The target was the cyanophage baseplate Pam3 plug gp18 domain-containing protein, or possibly one domain of it. Its site spanned several strands and neighboring loops, mixing hydrophobic side chains with polar and charged ones. All structures and binding effects described here were computed, and none was measured in an experiment.

Target sequence: MQEIPLNNGASNSHQTFTVKLGDNVLDFALDYISYTDKPAWTMTVSQDGINYITGAMLVPNAEVSKAYRAGLGRFFFVGDEVTIDNLGVDNHLLWVPE

Starting binder, a nanobody: DVQLVESGGGLVQAGGSLRLSCAASGFIGSILEEYWGRQAPGKGREWVSDISGKDGTTYYASSVKGRFTISRDNAKNTLYLQMNNLKPEDTALYYCVKIGLGEDGSGVFVWGQGTQVTVSS

Structure prediction before any mutation:
Amino acid sequence: MQEIPLNNGASNSHQTFTVKLGDNVLDFALDYISYTDKPAWTMTVSQDGINYITGAMLVPNAEVSKAYRAGLGRFFFVGDEVTIDNLGVDNHLLWVPE
Amino acid sequence: DVQLVESGGGLVQAGGSLRLSCAASGFIGSILEEYWGRQAPGKGREWVSDISGKDGTTYYASSVKGRFTISRDNAKNTLYLQMNNLKPEDTALYYCVKIGLGEDGSGVFVWGQGTQVTVSS
């Protein structure tokens, strides 16, 4: 299992980065959005310009986008509900190999 | 339903040892990961150690490496954390987590309620 480090705060409300997970190099885009009643962070995961996860909401204690499998492993989000400042501090994005 | 119950917490002096247990009741089909987390008062949750359900490979946070040992007894359906050379900064509520697969192949996520560890100087 591998933790994917995340950045927080308003200056990182739109963040992109690349991570090697197993033998795959994957591109990440995270976006902070504000709904009328509570904050949200979404995640898009792509490889070679192909999206495998598109705009999935990061909900604590759940698999991210559990209906989709591309053989790239599985993503889980654990910990506390997201705020703009707590991403990657009070919660963790985890990757589990297939 | 699956339930996780932690035990083995308590008050211990710095330099002491504790062994935490996490007993599972009920059935999870396939286990992907099992881990220990902790939460100190007024702080966020911290990942401590995990063990892979597939091959039993163990991992540790840098703050506990060499002092803590994770293990699993599949016959007893129990996860353990041996904690040696305890420090005041190890004071926290310790909880176990299991990540497994349901019949539809979706992730199943189960938490324990935690056991308190208090390390005095």

Numbering runs sequentially along each chain, not by an antibody scheme. Each variant was built on and compared with the incumbent, the best design up to that point.

Y35Q+D50L replaced the binder's Tyr35 in CDR1, which grazed target Met1 and Val78, and Asp50 in CDR2, which rested against Met1. With these swaps, predicted binding went down. No reliable pose emerged, so the contacts offered no explanation.

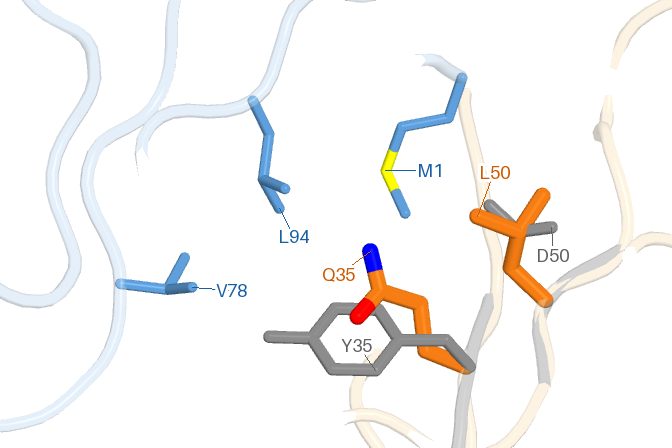
Y35Q+D50L is overlaid on the incumbent's pose, with old side chains gray, new ones orange, and target Met1, Val78 and Leu94 blue. The close-ups each come from a single predicted structure, whose polar contacts are dashed; the discussion ignores those that don't recur across predictions.

E33V+D50M+F109N altered all three CDRs. Glu33 had lain against target Met1 and Val96, Asp50 against Met1, and Phe109 against Asn61 and Val78. Modelled with the target, this variant seemed a weaker binder. Its placement was uncertain, and no single swap could be blamed.

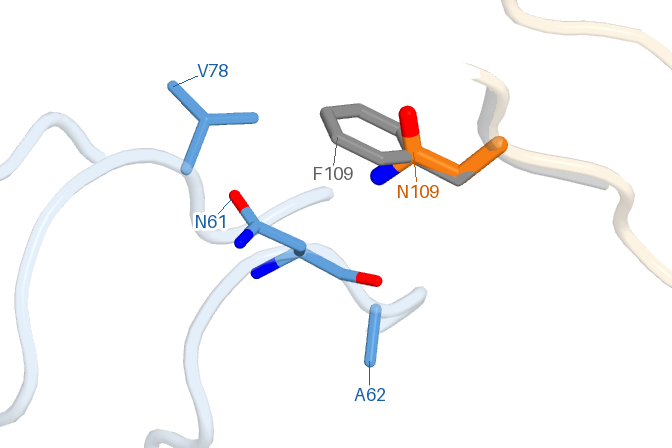
F109N is overlaid on the incumbent's pose beside target Asn61, Ala62 and Val78.

Y35H+L101I+S106L changed three lightly engaged residues: Tyr35 near target Met1 and Val78, and, in CDR3, Leu101 near target Arg74 and Ser106 near target Glu63, Lys66 and Arg74. The computed interaction was weakened. There was no dependable pose, though leucine may have suited the charged surroundings of position 106 poorly.

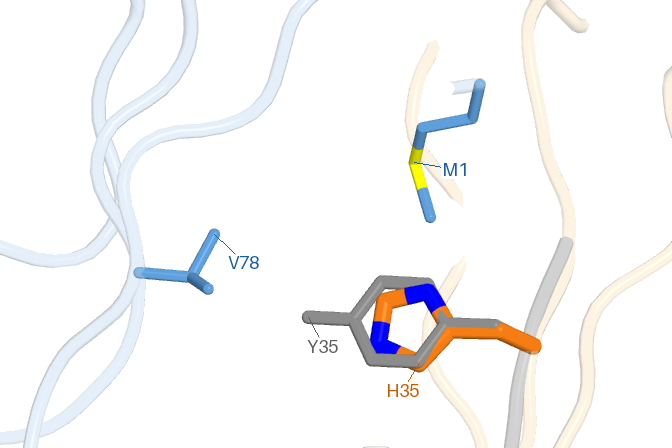
Y35H is overlaid on the incumbent's pose beside target Met1 and Val78.

E33I+L101Y+S106D replaced Glu33, which sat on target Met1 and Val96, along with Leu101 and Ser106, both at the edge of target Arg74. The predicted call was reduced binding. Without a settled pose, it was unclear whether the new aspartate reached a positive partner.

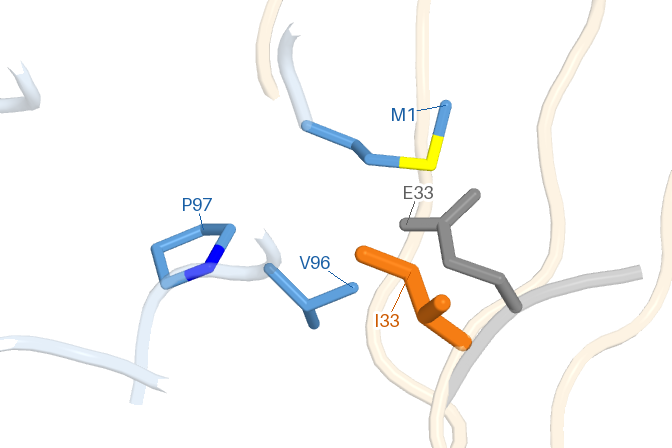
E33I is shown with target Met1, Val96 and Pro97.

L32Y+S106N+F109Y enlarged CDR1's Leu32, which leaned on target Phe76, the loosely engaged Ser106, and Phe109, which covered target Asn61 and Val78. When these swaps were made, predicted binding fell. The binder could not be placed reliably, and crowding by either tyrosine remained a conjecture.

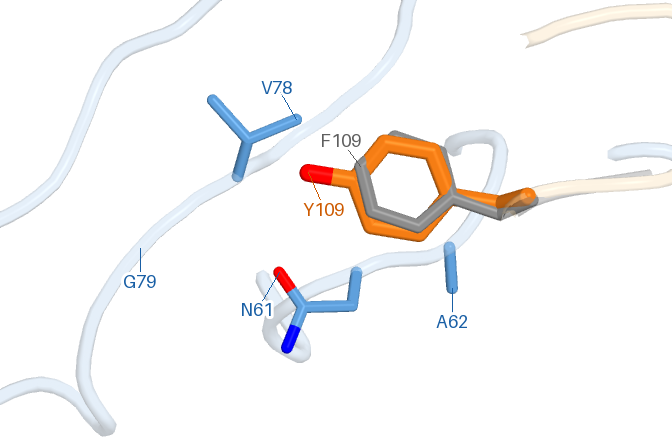
F109Y is overlaid on the incumbent's pose beside target Asn61, Ala62, Val78 and Gly79.

E33Y+S106T put a ring where Glu33 met target Met1 and Val96, and a branch where Ser106 skimmed target Glu63, Lys66 and Arg74. The modelled variant appeared to bind more weakly. No trustworthy pose was available to show why.

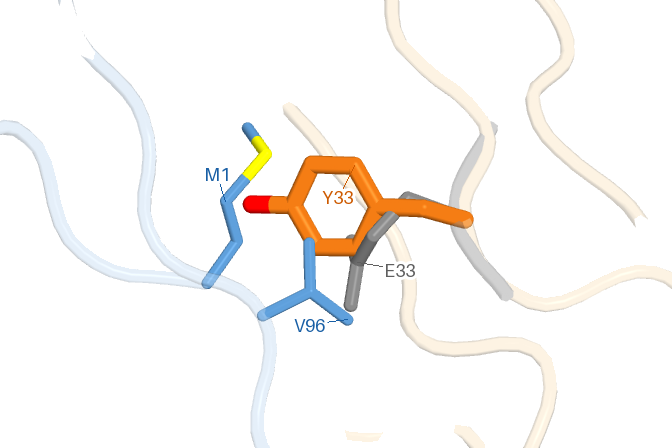
E33Y is overlaid on the incumbent's pose beside target Met1 and Val96.

L32M+G105E+F109Q changed Leu32 on target Phe76, Gly105, whose backbone hydrogen-bonded to target Arg74, and Phe109 on target Asn61 and Val78. In this variant the predicted interaction was weakened, leaving the starting design as the incumbent. The pose was unresolved, and disturbing any of the three contacts could have contributed.

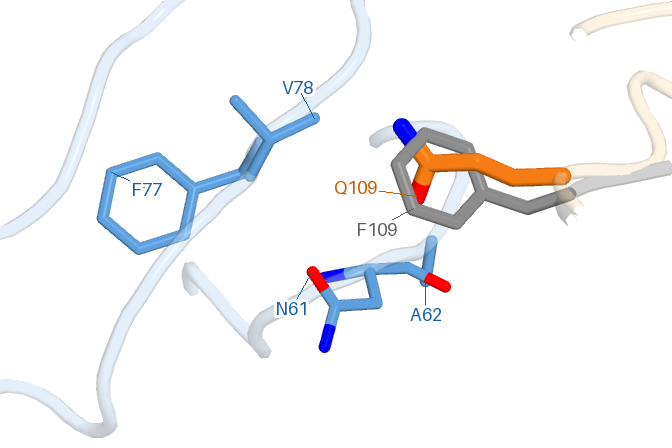
F109Q is overlaid on the incumbent's pose beside target Asn61, Ala62, Phe77 and Val78.

S106D+V108F+F109A lay wholly in CDR3. Ser106 had brushed target Glu63, Lys66 and Arg74, Val108 had no consistent contact, and Phe109 had covered target Asn61 and Val78. The prediction was enhanced binding, and this variant became the incumbent. Asp106 formed a salt bridge with target Lys66, Phe108 just reached target Phe76, and Ala109 stayed against target Asn61. Elsewhere, framework Arg45 gained a backbone hydrogen bond with target Val89 and contact with Asp90, while binder Val97 met target Val78. The smaller residue at 109 may have let the binder settle closer, helped by the new charge pair, but no swap was tested alone.

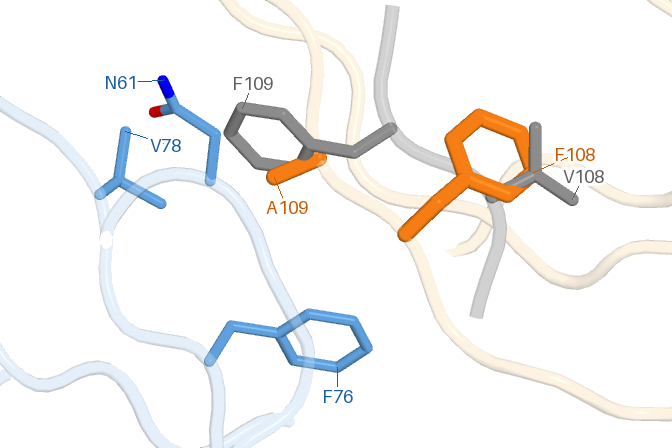
V108F+F109A is shown with target Asn61, Phe76 and Val78.

G105T+F108W+A109T enlarged Gly105 and Phe108, then in light contact with target Arg74 and Phe76 respectively, and Ala109, which sat on target Asn61. With these swaps, predicted binding dropped sharply. No reliable pose emerged, but the added bulk may have kept CDR3 from lying close.

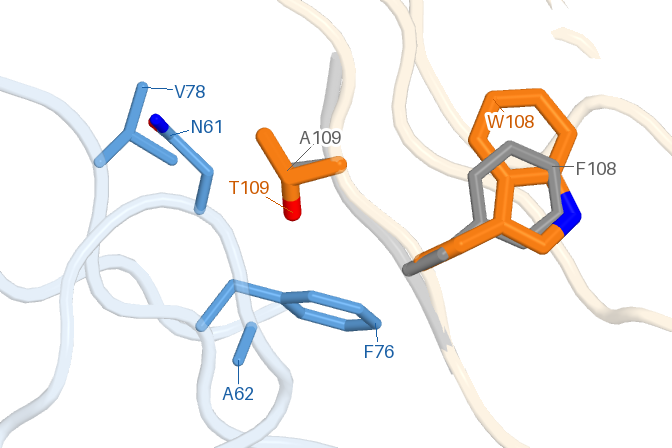
F108W+A109T is overlaid on the incumbent's pose beside target Asn61, Ala62, Phe76 and Val78.

E33V+T57S replaced Glu33, still against target Met1 and Val96, and CDR2's Thr57, which had no lasting contact. Modelled in complex, the variant seemed no different as a binder and was not kept. Val33 retained only the Met1 contact, and Ser57 stayed uninvolved. Gly107 gained a backbone hydrogen bond with target Glu63, while Asp106 lost its packing against target Lys66. The acid at 33 was apparently dispensable.

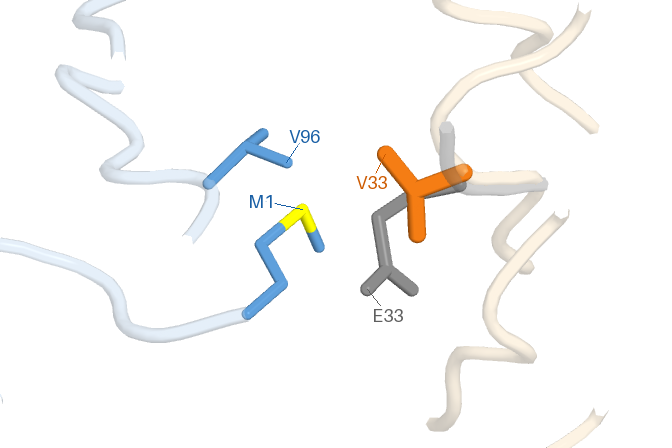
E33V is shown with target Met1 and Val96.

E33S+L101E shortened Glu33, over target Met1 and Val96, and placed an acid where Leu101 now pressed on target Arg74. The computed interaction was strengthened, and both swaps were carried forward. Ser33 only grazed Met1, whereas Glu101 kept the packing against Arg74 and added a salt bridge. Gly107 also gained the backbone bond with target Glu63. Glutamate plausibly suited the arginine by offering both a short hydrocarbon stretch and an opposite charge, although its share of the gain was not isolated.

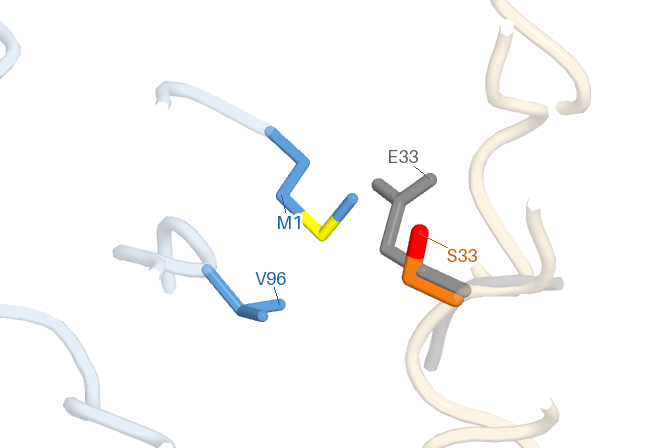
E33S is shown with target Met1 and Val96.

L32M+G107L+A109Y changed Leu32, then against target Arg74 and Phe76, plus Gly107 and Ala109, whose backbones paired with those of target Glu63 and Asn61. The predicted call was greatly reduced binding. The pose was uncertain, but backbone pairing requires a close approach that the larger side chains may have blocked.

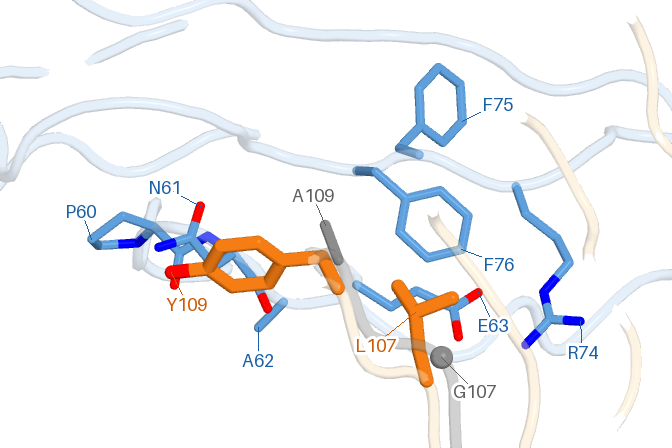
G107L+A109Y is overlaid on the incumbent's pose near target Asn61, Glu63, Arg74 and Phe76.

G105L+D106S replaced Gly105, hydrogen-bonded through its backbone to target Arg74, and Asp106, which in this incumbent only skimmed target Lys66 and Arg74. Once these swaps were made, predicted binding fell steeply. With no dependable pose, the loss of glycine's flexibility and the loss of a negative charge both remained possible causes.

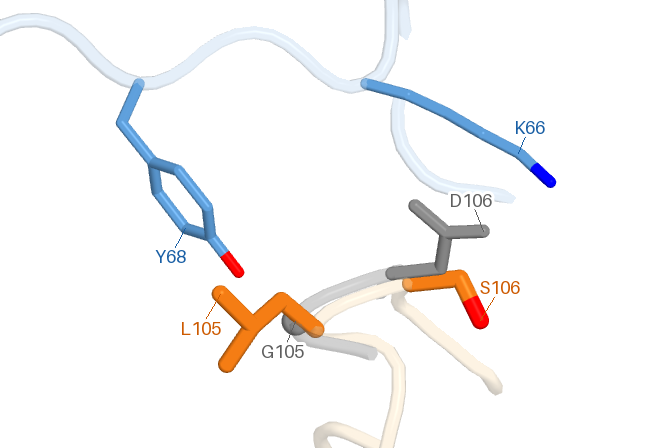
G105L+D106S is shown with target Lys66 and Tyr68.

L32F+D104N+A109T altered Leu32 on target Arg74 and Phe76, CDR3's Asp104, which had no stable partner, and Ala109, which was backbone-paired with target Asn61. The modelled variant seemed a far weaker binder. Its placement was unresolved, though this second setback involving Thr109 was consistent with limited room there.

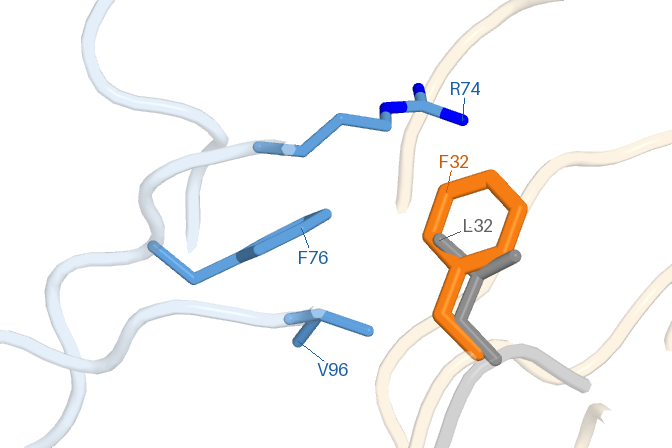
L32F is overlaid on the incumbent's pose beside target Arg74, Phe76 and Val96.

G29F+Y59D+G100L changed one residue per CDR. Gly29 had no regular contact, Tyr59 brushed target Met1, and Gly100 brushed target Phe76. The predicted interaction was strengthened, making this variant the incumbent. None of the new residues touched the target consistently, so direct contacts did not explain the gain. An effect on loop shape was one possibility.

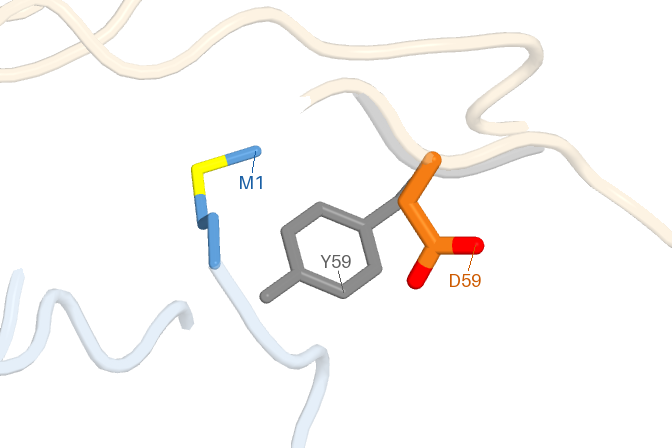
Y59D is shown with target Met1.

S33F+K54Y introduced rings at Ser33, which grazed target Met1, and CDR2's Lys54, which grazed target Glu98. The prediction was reduced binding. Phe33 packed against target Met1 and Val96, and Tyr54 found no lasting partner. Meanwhile Arg45 lost its contacts with target Val89, Asp90 and His92, and Asp106 came near the like-charged target Glu63. Local packing may have been gained at the cost of shifting the wider interface.

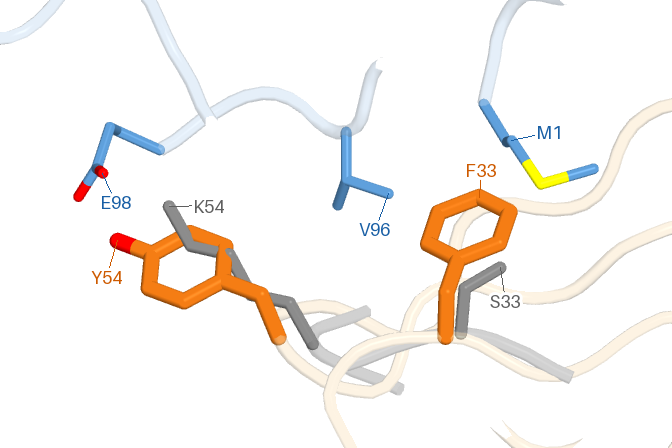
S33F+K54Y is shown with target Met1, Val96 and Glu98.

L32Q+G105S placed polar side chains at Leu32, which rested on target Phe76, and Gly105, whose backbone bonded to target Arg74. With this pair, predicted binding went down sharply. Gln32 lost Phe76 and merely brushed target Arg74 and Val96, while Ser105 made backbone hydrogen bonds to target Lys66 and Arg74. Lost hydrophobic packing seemed the likelier cause, though replacing glycine might also have strained the loop.

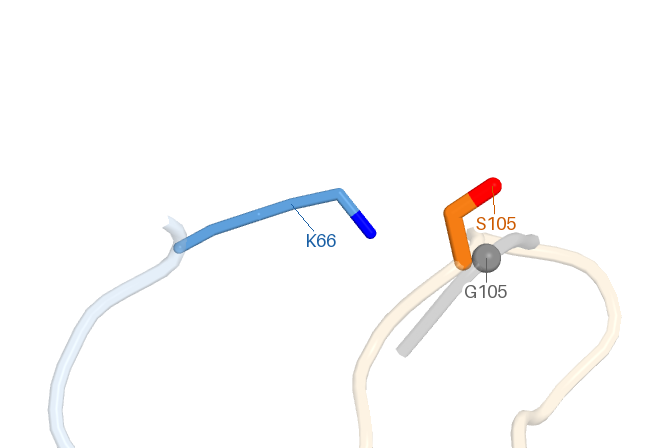
G105S is shown with target Lys66.

Y35W+G107V+F108H changed Tyr35, by now against target Met1 and Leu94, Gly107, backbone-paired with target Glu63, and Phe108, in light contact with target Asn61 and Phe76. Modelled in complex, the variant appeared a much weaker binder. No reliable pose emerged, but valine at 107, like leucine earlier, may have obstructed the backbone pairing.

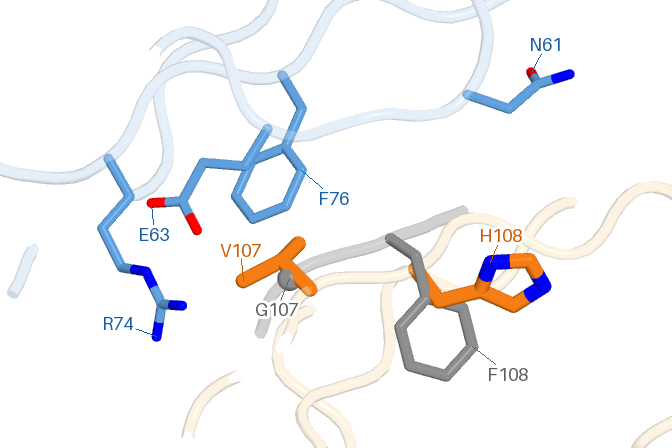
G107V+F108H is overlaid on the incumbent's pose beside target Asn61, Glu63, Arg74 and Phe76.

The best design overall carried G29F+E33S+Y59D+G100L+L101E+S106D+V108F+F109A. It was predicted to bind far better than the start, with a confidently modelled interface.

Final sequence: DVQLVESGGGLVQAGGSLRLSCAASGFIFSILSEYWGRQAPGKGREWVSDISGKDGTTDYASSVKGRFTISRDNAKNTLYLQMNNLKPEDTALYYCVKILEGEDGDGFAVWGQGTQVTVSS

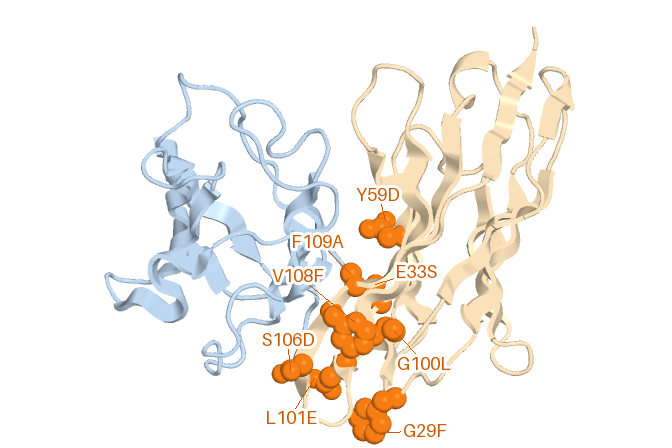
The final complex is shown with the target pale blue, the binder pale orange, and side chains that differ from the start as orange spheres.

Taken together, the predictions favored a CDR3 lying close to the target's strands, with small residues bonding through the backbone: Gly105 to target Arg74, Gly107 to target Glu63, and Ala109 to target Asn61. They favored acids at binder positions 101 and 106, opposite target Arg74 and Lys66, although Asp106 did not guarantee a gain. Hydrophobic packing came from Leu32 and Ile99 on target Phe76, Val97 on target Val78, and Tyr35 on target Met1 and Leu94. Framework Arg45 formed a salt bridge with target Asp80 and held Val89, Asp90 and His92, while Trp111 hydrogen-bonded to target Asn61; neither framework residue was varied.

Because swaps always came in groups, the cautions were inferences. The predictions argued against replacing binder Leu32, Tyr35, Asp50, Gly105 or Gly107, against an aromatic ring at position 33, and against anything larger than alanine at position 109.